The target is the 60S ribosomal protein L27 of flowering plants (Mesangiospermae): MVKFLKPNKAVVLLQGRYTGRKAVIIRSFDDGTRDRPYGHCLVAGIAKYPKKVIRKDSTKKTAKKSRVKAFIKLVNYNHIMQTRYTLDVDLKEVVSVDSLQSRDKKVTAAKETKARLEERFKTGKNRWFFTKLRF

The starting binder is a nanobody, numbered sequentially along its chain rather than by an antibody scheme: QVQLQESGGGLVQAGGSLRLSCAASAAISDAILVGWYRQAPGKERAAAAAANSDGKSIAADSVKGRFTISRDNAKNTVYLQMNSLKPEDTAVYYCAAHYGDDNYKEYWGQGTQVTVSS

Backbone model:
């Protein structure tokens, strides 16, 4: 039933500020929690996508184009379109539900998430995830 | 190699309907996403609608409520039902399918022209 709503699976958001944005599942709560008694998951996604990097770009220009802005959010299963796509980036050590309890924790988690996504983008892997679905 | 072929385009009056079809040479049930994209004269290609393997879908705000993406896995065919067409829907419509887990593989059809007259 929810076999594709597992850590490291990519989703597309269907509602809210980040509609159409790609995100990766960090943790799933299939049976809900006390505060959210419905299926939901913790995701990290791309708020601002990196630009296409070409071979002749300088090191400085490549670094600038490779920048990502990340967001972290708890999302209802009904507000995501699941995919079978796997993004193998280890975010569970830097993002948790606790990261959402204060502004300072959110900022710290977002910065760590940004760094890991940027390193992954620079490998050239996972091009679908780092490509904006333009609607 | 996956081949995609669109059909069903043409000239239609505003307020009318068209149904686009996209025949695929490989199983669309294995795709990450299938979708319909469009490019109007002088504009960037943009997604009109996309669907996952389970039939969940997303549509651009400009076509919500008017366009419906669907698929028939037995026929390896993706459809776009376009209702209440407007002149601004005039574009070349492309079917696309996205496959793979690491570096994605992306396949596009040649496109079919849709022209909506006022």
């Amino acid at each position: 039933m929810v076999k594709f709503l597992k850590p490291n699976k990519a989703v597309v958001l269907l509602q809210g500020r980040y509609t159409g944005r790609k995100a990766v599942i960090i943790r799933s709560f299939d049976d809900g929690t006390r505060d959210r008694p419905y299926g939901h998951c913790l995701v990290a996604g791309i708020a601002k996508y990196p630009k296409k990097v070409i071979r002749k770009d300088s090191t400085k220009k490549t670094a600038k184009k490779s920048r990502v802005k990340a967001f972290i959010k708890l999302v209802n299963y009904n507000h995501i379109m699941q995919t079978r796509y796997t993004l193998d980036v280890d975010l569970k050590e830097v993002v948790s539900v606790d990261s959402l309890q204060s502004r300072d924790k959110k900022v710290t988690a977002a910065k760590e998430t940004k760094a890991r996504l940027e390193e992954r983008f620079k490998t050239g892997k996972n091009r679908w995830f780092f490509t904006k679905l333009r609607f | 190699q996956v081949q995609l072929q669109e059909s069903g385009g043409g000239l239609v009056q505003a307020g009318g309907s068209l149904r686009l079809s996209c025949a695929a040479s490989a199983a669309i049930s294995d795709a990450i996403l299938v979708g319909w994209y469009r490019q109007a004269p002088g504009k960037e290609r943009a997604a009109a609608a996309a669907a996952n393997s389970d039939g969940k879908s997303i549509a651009a705000d400009s076509v919500k409520g008017r366009f419906t993406i669907s698929r028939d896995n037995a026929k390896n065919t993706v459809y776009l039902q376009m209702n209440s067409l407007k002149p601004e829907d005039t574009a070349v419509y492309y079917c696309a399918a996205h496959y793979g887990d690491d570096n994605y593989k992306e396949y596009w059809g040649q496109g079919t022209q849709v022209t909506v007259s006022s």

The site combines target strands carrying L14 and M81, the adjoining loop from T83 to T86, a helix bearing R127 and W128, and the tail from L133 to F135. Much of it is hydrophobic or aromatic, with arginines and exposed backbone groups mixed in. The binder meets it with all three CDRs and part of the framework, where binder E44 forms a salt bridge with target R134 and binder A47 makes a backbone hydrogen bond to the same residue. All structures here are models, and every effect on binding is a prediction drawn from them, not a measurement.

Put simply, K56→R is predicted to make the binder stick less tightly than the starting design. In CDR2, binder K56 lies against target M81 and hydrogen bonds to the backbone of target I80. Arginine keeps the charge but loses that bond and only brushes target M81 and Q82. CDR3 shifts too, gaining contacts with target Y85, N126 and T131 while binder H98 leaves target W128. The broad guanidinium group may keep the side chain from settling against the methionine. The starting design remains the current lead.

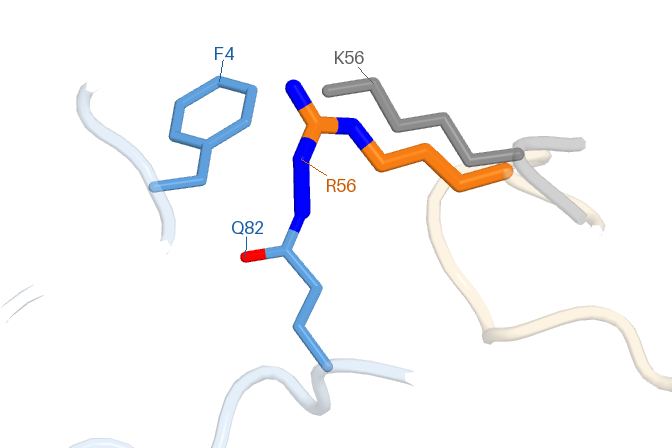
K56→R near target F4 and Q82, with the old binder laid onto the new pose, the old side chain gray, the new one orange and target residues blue. These views use one predicted model apiece and draw its polar contacts as dashes; only those that persist from model to model count as bonds in the text.

If the binder is given D30→T, it will likely bind the target better. In CDR1, binder D30 has no steady partner, and threonine only grazes target R84. The new contacts appear elsewhere: binder Y37 hydrogen bonds to the backbone of target L133, and binder A50 meets target F135. Threonine may favor a CDR1 shape that seats the whole binder better, since its own contact explains little. This variant becomes the current lead.

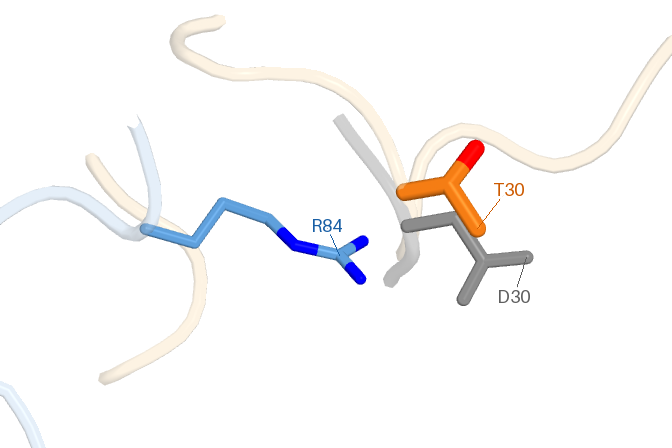
D30→T beside target R84.

Carrying I32→M, the binder is predicted to be greatly impaired relative to the current lead. Binder I32, in CDR1, bridges target T83, Y85 and W128. Methionine keeps T83 and Y85 but loses the tryptophan. Binder H98 also comes off target W128, and binder K56 loses its bond to target I80. New contacts from binder D101 to target Y85, N126 and R127 do not compensate. A compact, branched side chain seems to fill this junction better than a flexible, linear one, so I32 stays.

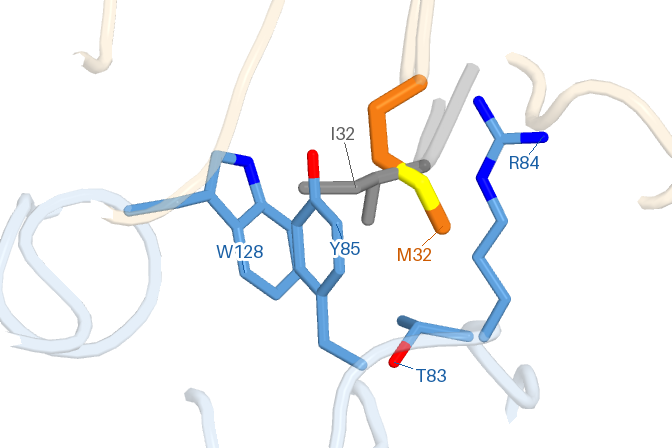
I32→M among target T83, R84, Y85 and W128.

H98→V likely gives a much poorer binder than the current lead. In the lead, binder H98 of CDR3 both rests against target W128 and hydrogen bonds to it. Valine still touches the tryptophan but has neither a flat ring nor a polar group to offer. The hold on the target's tail also loosens, as binder L33 and Y37 lose L133 and binder A50 loses F135. Hydrophobic contact alone appears insufficient here, and histidine is retained.

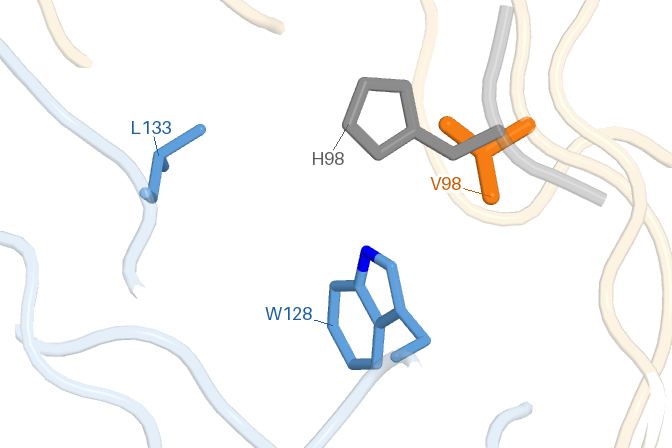
H98→V with target W128 and L133.

With I58→L, the predicted affinity falls sharply. Binder I58, in CDR2, spans target L14 and F135, tying a strand to the tail. Leucine is the same size but branches one carbon farther out, and it keeps only L14. The bond from binder Y37 to target L133 goes as well, while binder D101 picks up target Y85. Losing the phenylalanine is the plausible cost, which suggests that shape matters as well as hydrophobicity. The substitution is dropped.

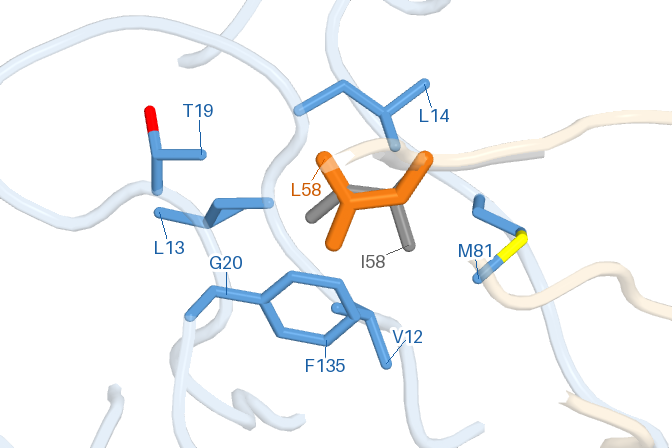
I58→L in the patch around target V12, L14, T19, M81 and F135.

If the same position is edited by I58→Y, the binder is expected to bind about as strongly as the current lead. Tyrosine keeps both target L14 and F135 and extends to T19. Around it, contacts are traded. Binder L33 moves from target W128 to F135, binder Y37 exchanges its bond to target L133 for contact with R134, and binder K56 loses its bond to target I80. Binder R45 also comes near the like charge of target R134. The result fits the idea that position 58 needs to reach F135, but the larger ring brings no net gain and isoleucine stays.

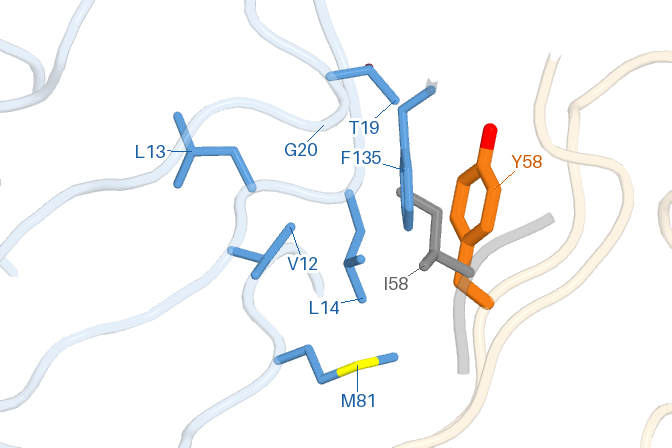
I58→Y with target V12, L14, T19, M81 and F135.

Put simply, G100→I makes the modeled binder stick far less tightly. Binder G100, in CDR3, only skims target Y85. Isoleucine makes real contact with that ring, and binder S53 gains a hydrogen bond to target R84. However, binder I32 loses target T83, and binder L33 loses both target M81 and W128. The added bulk, or the loss of glycine's backbone freedom, probably pushes CDR1 out of its hydrophobic seat. Glycine is kept.

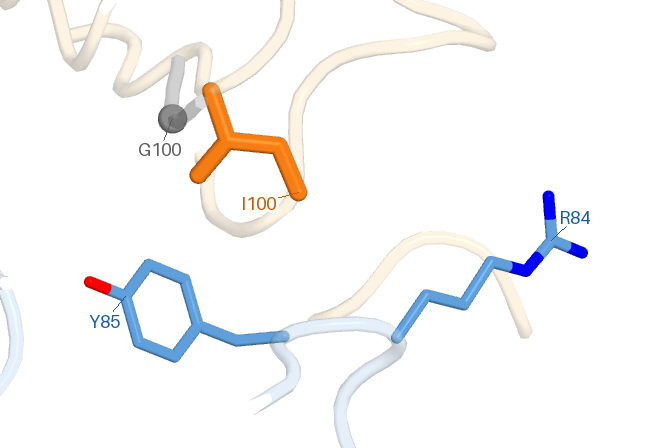
G100→I next to target R84 and Y85.

If the binder is given Y104→M, it will likely bind much worse. Binder Y104, in CDR3, lies against R127 and W128 on the target's helix, and methionine touches the same residues. What disappears is farther off: the contacts of binder L33 and Y37 with target L133, and of binder A50 with target F135. The local contacts do not explain the size of the drop, though a rigid aromatic ring may suit arginine and tryptophan neighbors better than a flexible chain does. The current lead keeps its tyrosine.

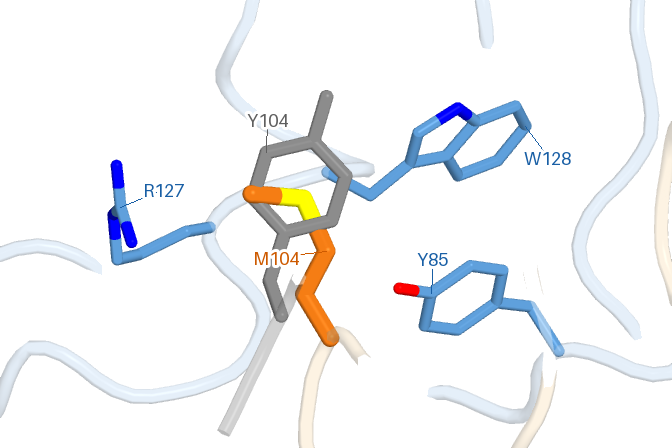
Y104→M with target Y85, R127 and W128.

Carrying D54→K, the binder is predicted to be severely impaired. Binder D54, in CDR2, hydrogen bonds to target Q82. The lysine variant cannot be placed reliably on the target, so its contacts are unknown. Replacing a short hydrogen bond acceptor with a long cation would be expected to break that bond, and it adds positive charge against an already basic protein. Either could contribute, and aspartate remains.

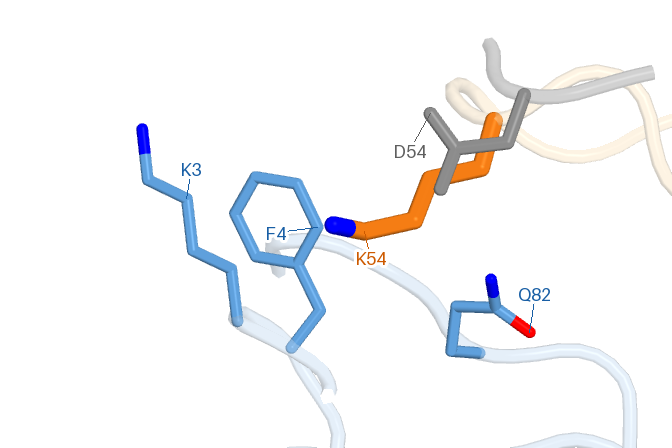
D54→K near target K3, F4 and Q82, with the variant laid onto the earlier design's pose.

D101→Q likely gives a better binder than the current lead. In the lead, binder D101 of CDR3 has no consistent contact with the target. Glutamine hydrogen bonds to the backbone of target R84 and T86 and lies along target Y85 and T86. It is a carbon longer than aspartate, and its neutral amide can both donate and accept hydrogen bonds, which probably suits the exposed backbone of this loop. The variant, now D30→T/D101→Q, becomes the current lead.

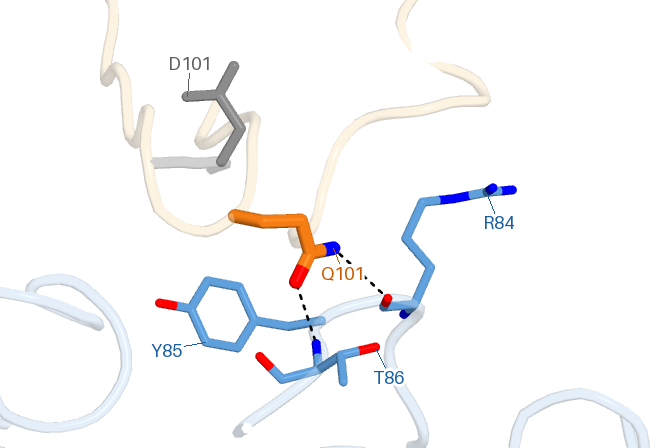
D101→Q along target R84, Y85 and T86.

With A31→G, the computed affinity drops steeply. Binder A31, in CDR1, makes only glancing contact with target R84, and glycine makes equally faint contact with target Y85. So small a shift does not account for the result. One possibility is that glycine loosens the backbone just ahead of binder I32 and L33, making them harder to hold in place. Alanine is kept.

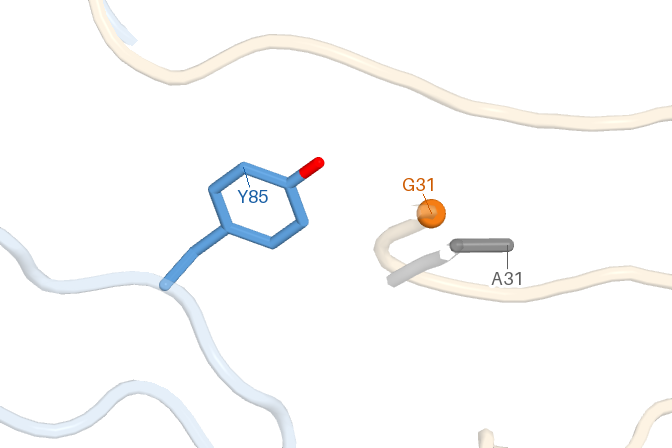
A31→G beside target Y85.

If the binder is edited by K56→I, it is predicted to bind just about as strongly. In the current lead, binder K56 hydrogen bonds to the backbone of target Y77 and I80 and rests on target M81. Isoleucine gives up the bonds but keeps the methionine, which binder I58 now also touches. Since arginine slipped off M81 and fared worse, nonpolar contact with that residue appears to matter more than positive charge. With nothing gained, lysine stays.

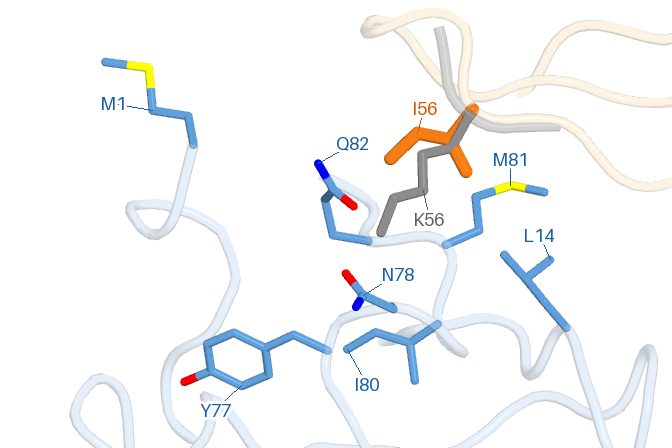
K56→I amid target L14, Y77, N78, I80, M81 and Q82.

Put simply, T30→E leaves the binder sticking much as before in the models. Binder T30 is barely within reach of target R84, whereas glutamate forms a salt bridge with it. A charge pair at the edge of an interface may only repay the cost of shedding water and ordering flexible side chains. Because glutamate matches threonine, the earlier gain from replacing aspartate is unlikely to come simply from removing a negative charge. Threonine is carried forward.

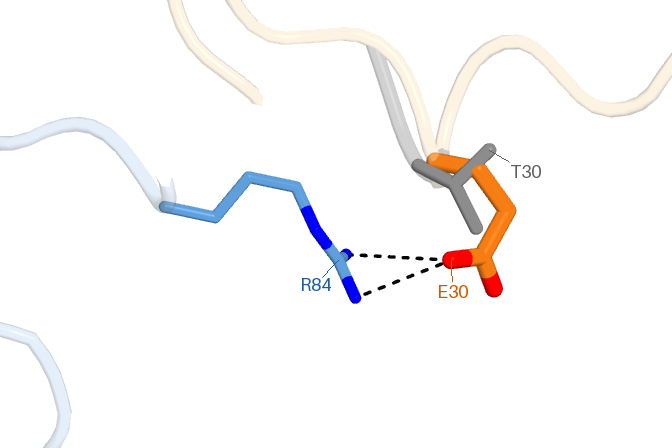
T30→E with target R84.

If the binder is given L33→W, it will likely bind far worse. Binder L33, in CDR1, sits between target M81 and W128 in the hydrophobic middle of the site. The tryptophan variant yields no trustworthy model of the complex, so any explanation is tentative. The simplest is that an indole is too large for a space that leucine already fills. Leucine remains.

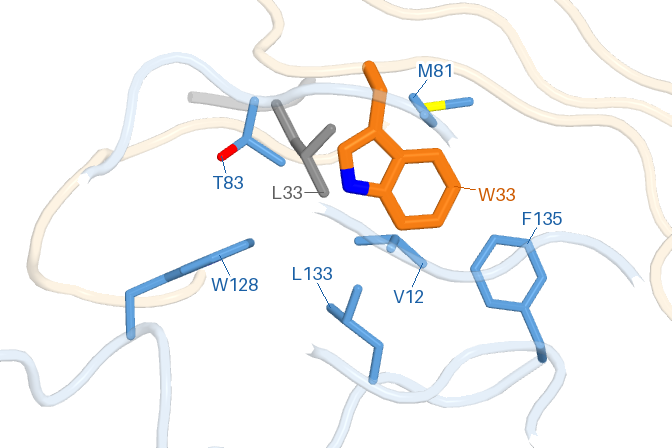
L33→W among target V12, M81, T83, W128, L133 and F135.

Carrying I58→R, the binder is predicted to be strongly impaired relative to the current lead. Here too the modeling fails to settle on a dependable binding arrangement. Arginine would put a charged group where binder I58 meets target L14 and F135, a nonpolar patch with little to stabilize it. That reading agrees with the leucine and tyrosine variants, which point to a need for hydrophobic contact with both residues. Isoleucine again stays.

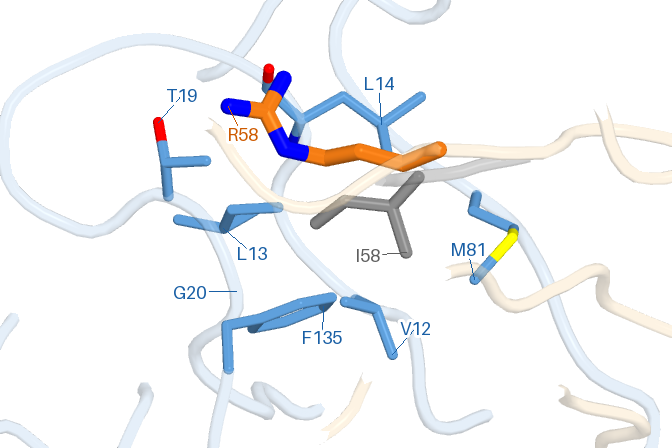
I58→R near target V12, L14, T19, M81 and F135, with the variant laid onto the earlier design's pose.

S57→I likely gives a binder on par with the current lead. Binder S57, in CDR2, only just reaches target L14 and M81, and isoleucine gets no firmer hold on either. Although its neighbors at 56 and 58 engage the target, this side chain probably points mostly away, so added hydrophobicity goes unused. Serine is kept.

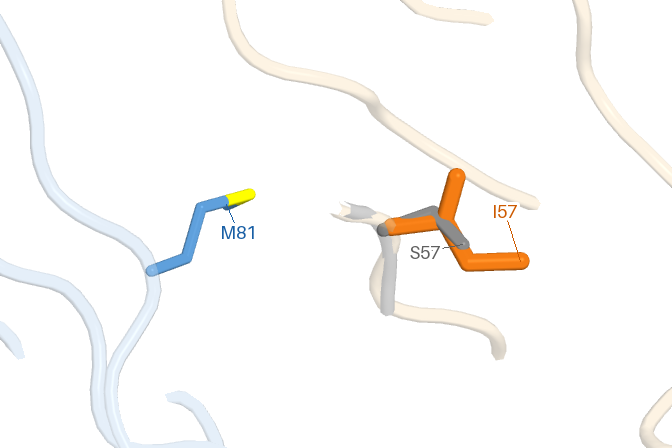
S57→I near target M81.

The best design overall is D30→T/D101→Q, which is predicted to bind far better than the starting design and has a confidently modeled interface: QVQLQESGGGLVQAGGSLRLSCAASAAISTAILVGWYRQAPGKERAAAAAANSDGKSIAADSVKGRFTISRDNAKNTVYLQMNSLKPEDTAVYYCAAHYGQDNYKEYWGQGTQVTVSS

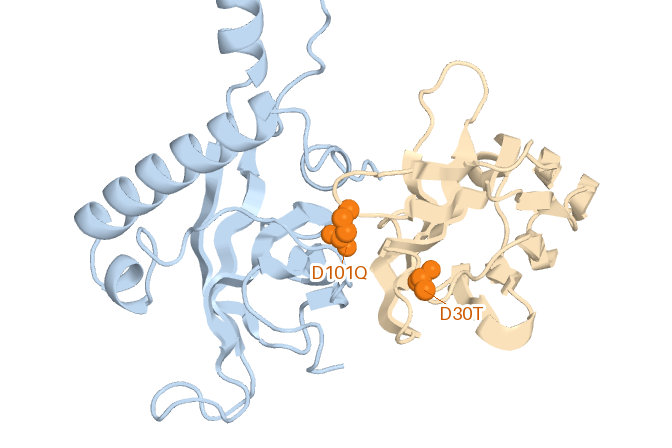
The whole final complex, with the target pale blue, the binder pale orange and the side chains at binder positions 30 and 101, which differ from the start, as orange spheres.

For this target, the predictions favor a closely fitted hydrophobic center. Binder position 32 does best with a branched side chain that reaches target T83, Y85 and W128, and position 33 with a leucine-sized one between target M81 and W128. Position 58 needs to span target L14 and F135, as isoleucine and tyrosine do. The rings of binder H98 and Y104 are favored against target W128, and position 56 should keep nonpolar contact with target M81, through either lysine or isoleucine.

Around that center, the models favor a neutral amide at binder 101 for the backbone of target R84 and T86, and aspartate at 54 for target Q82. Position 30 prefers threonine or glutamate to aspartate, and position 57 accepts serine or isoleucine. The framework contacts of binder E44 and A47 with target R134 and F135 persist in the best design, though they are untested by substitution. The predictions argue against extra bulk at binder 33 or 100, glycine at 31, methionine at 32 or 104, valine at 98, lysine at 54, arginine at 56, and leucine or arginine at 58.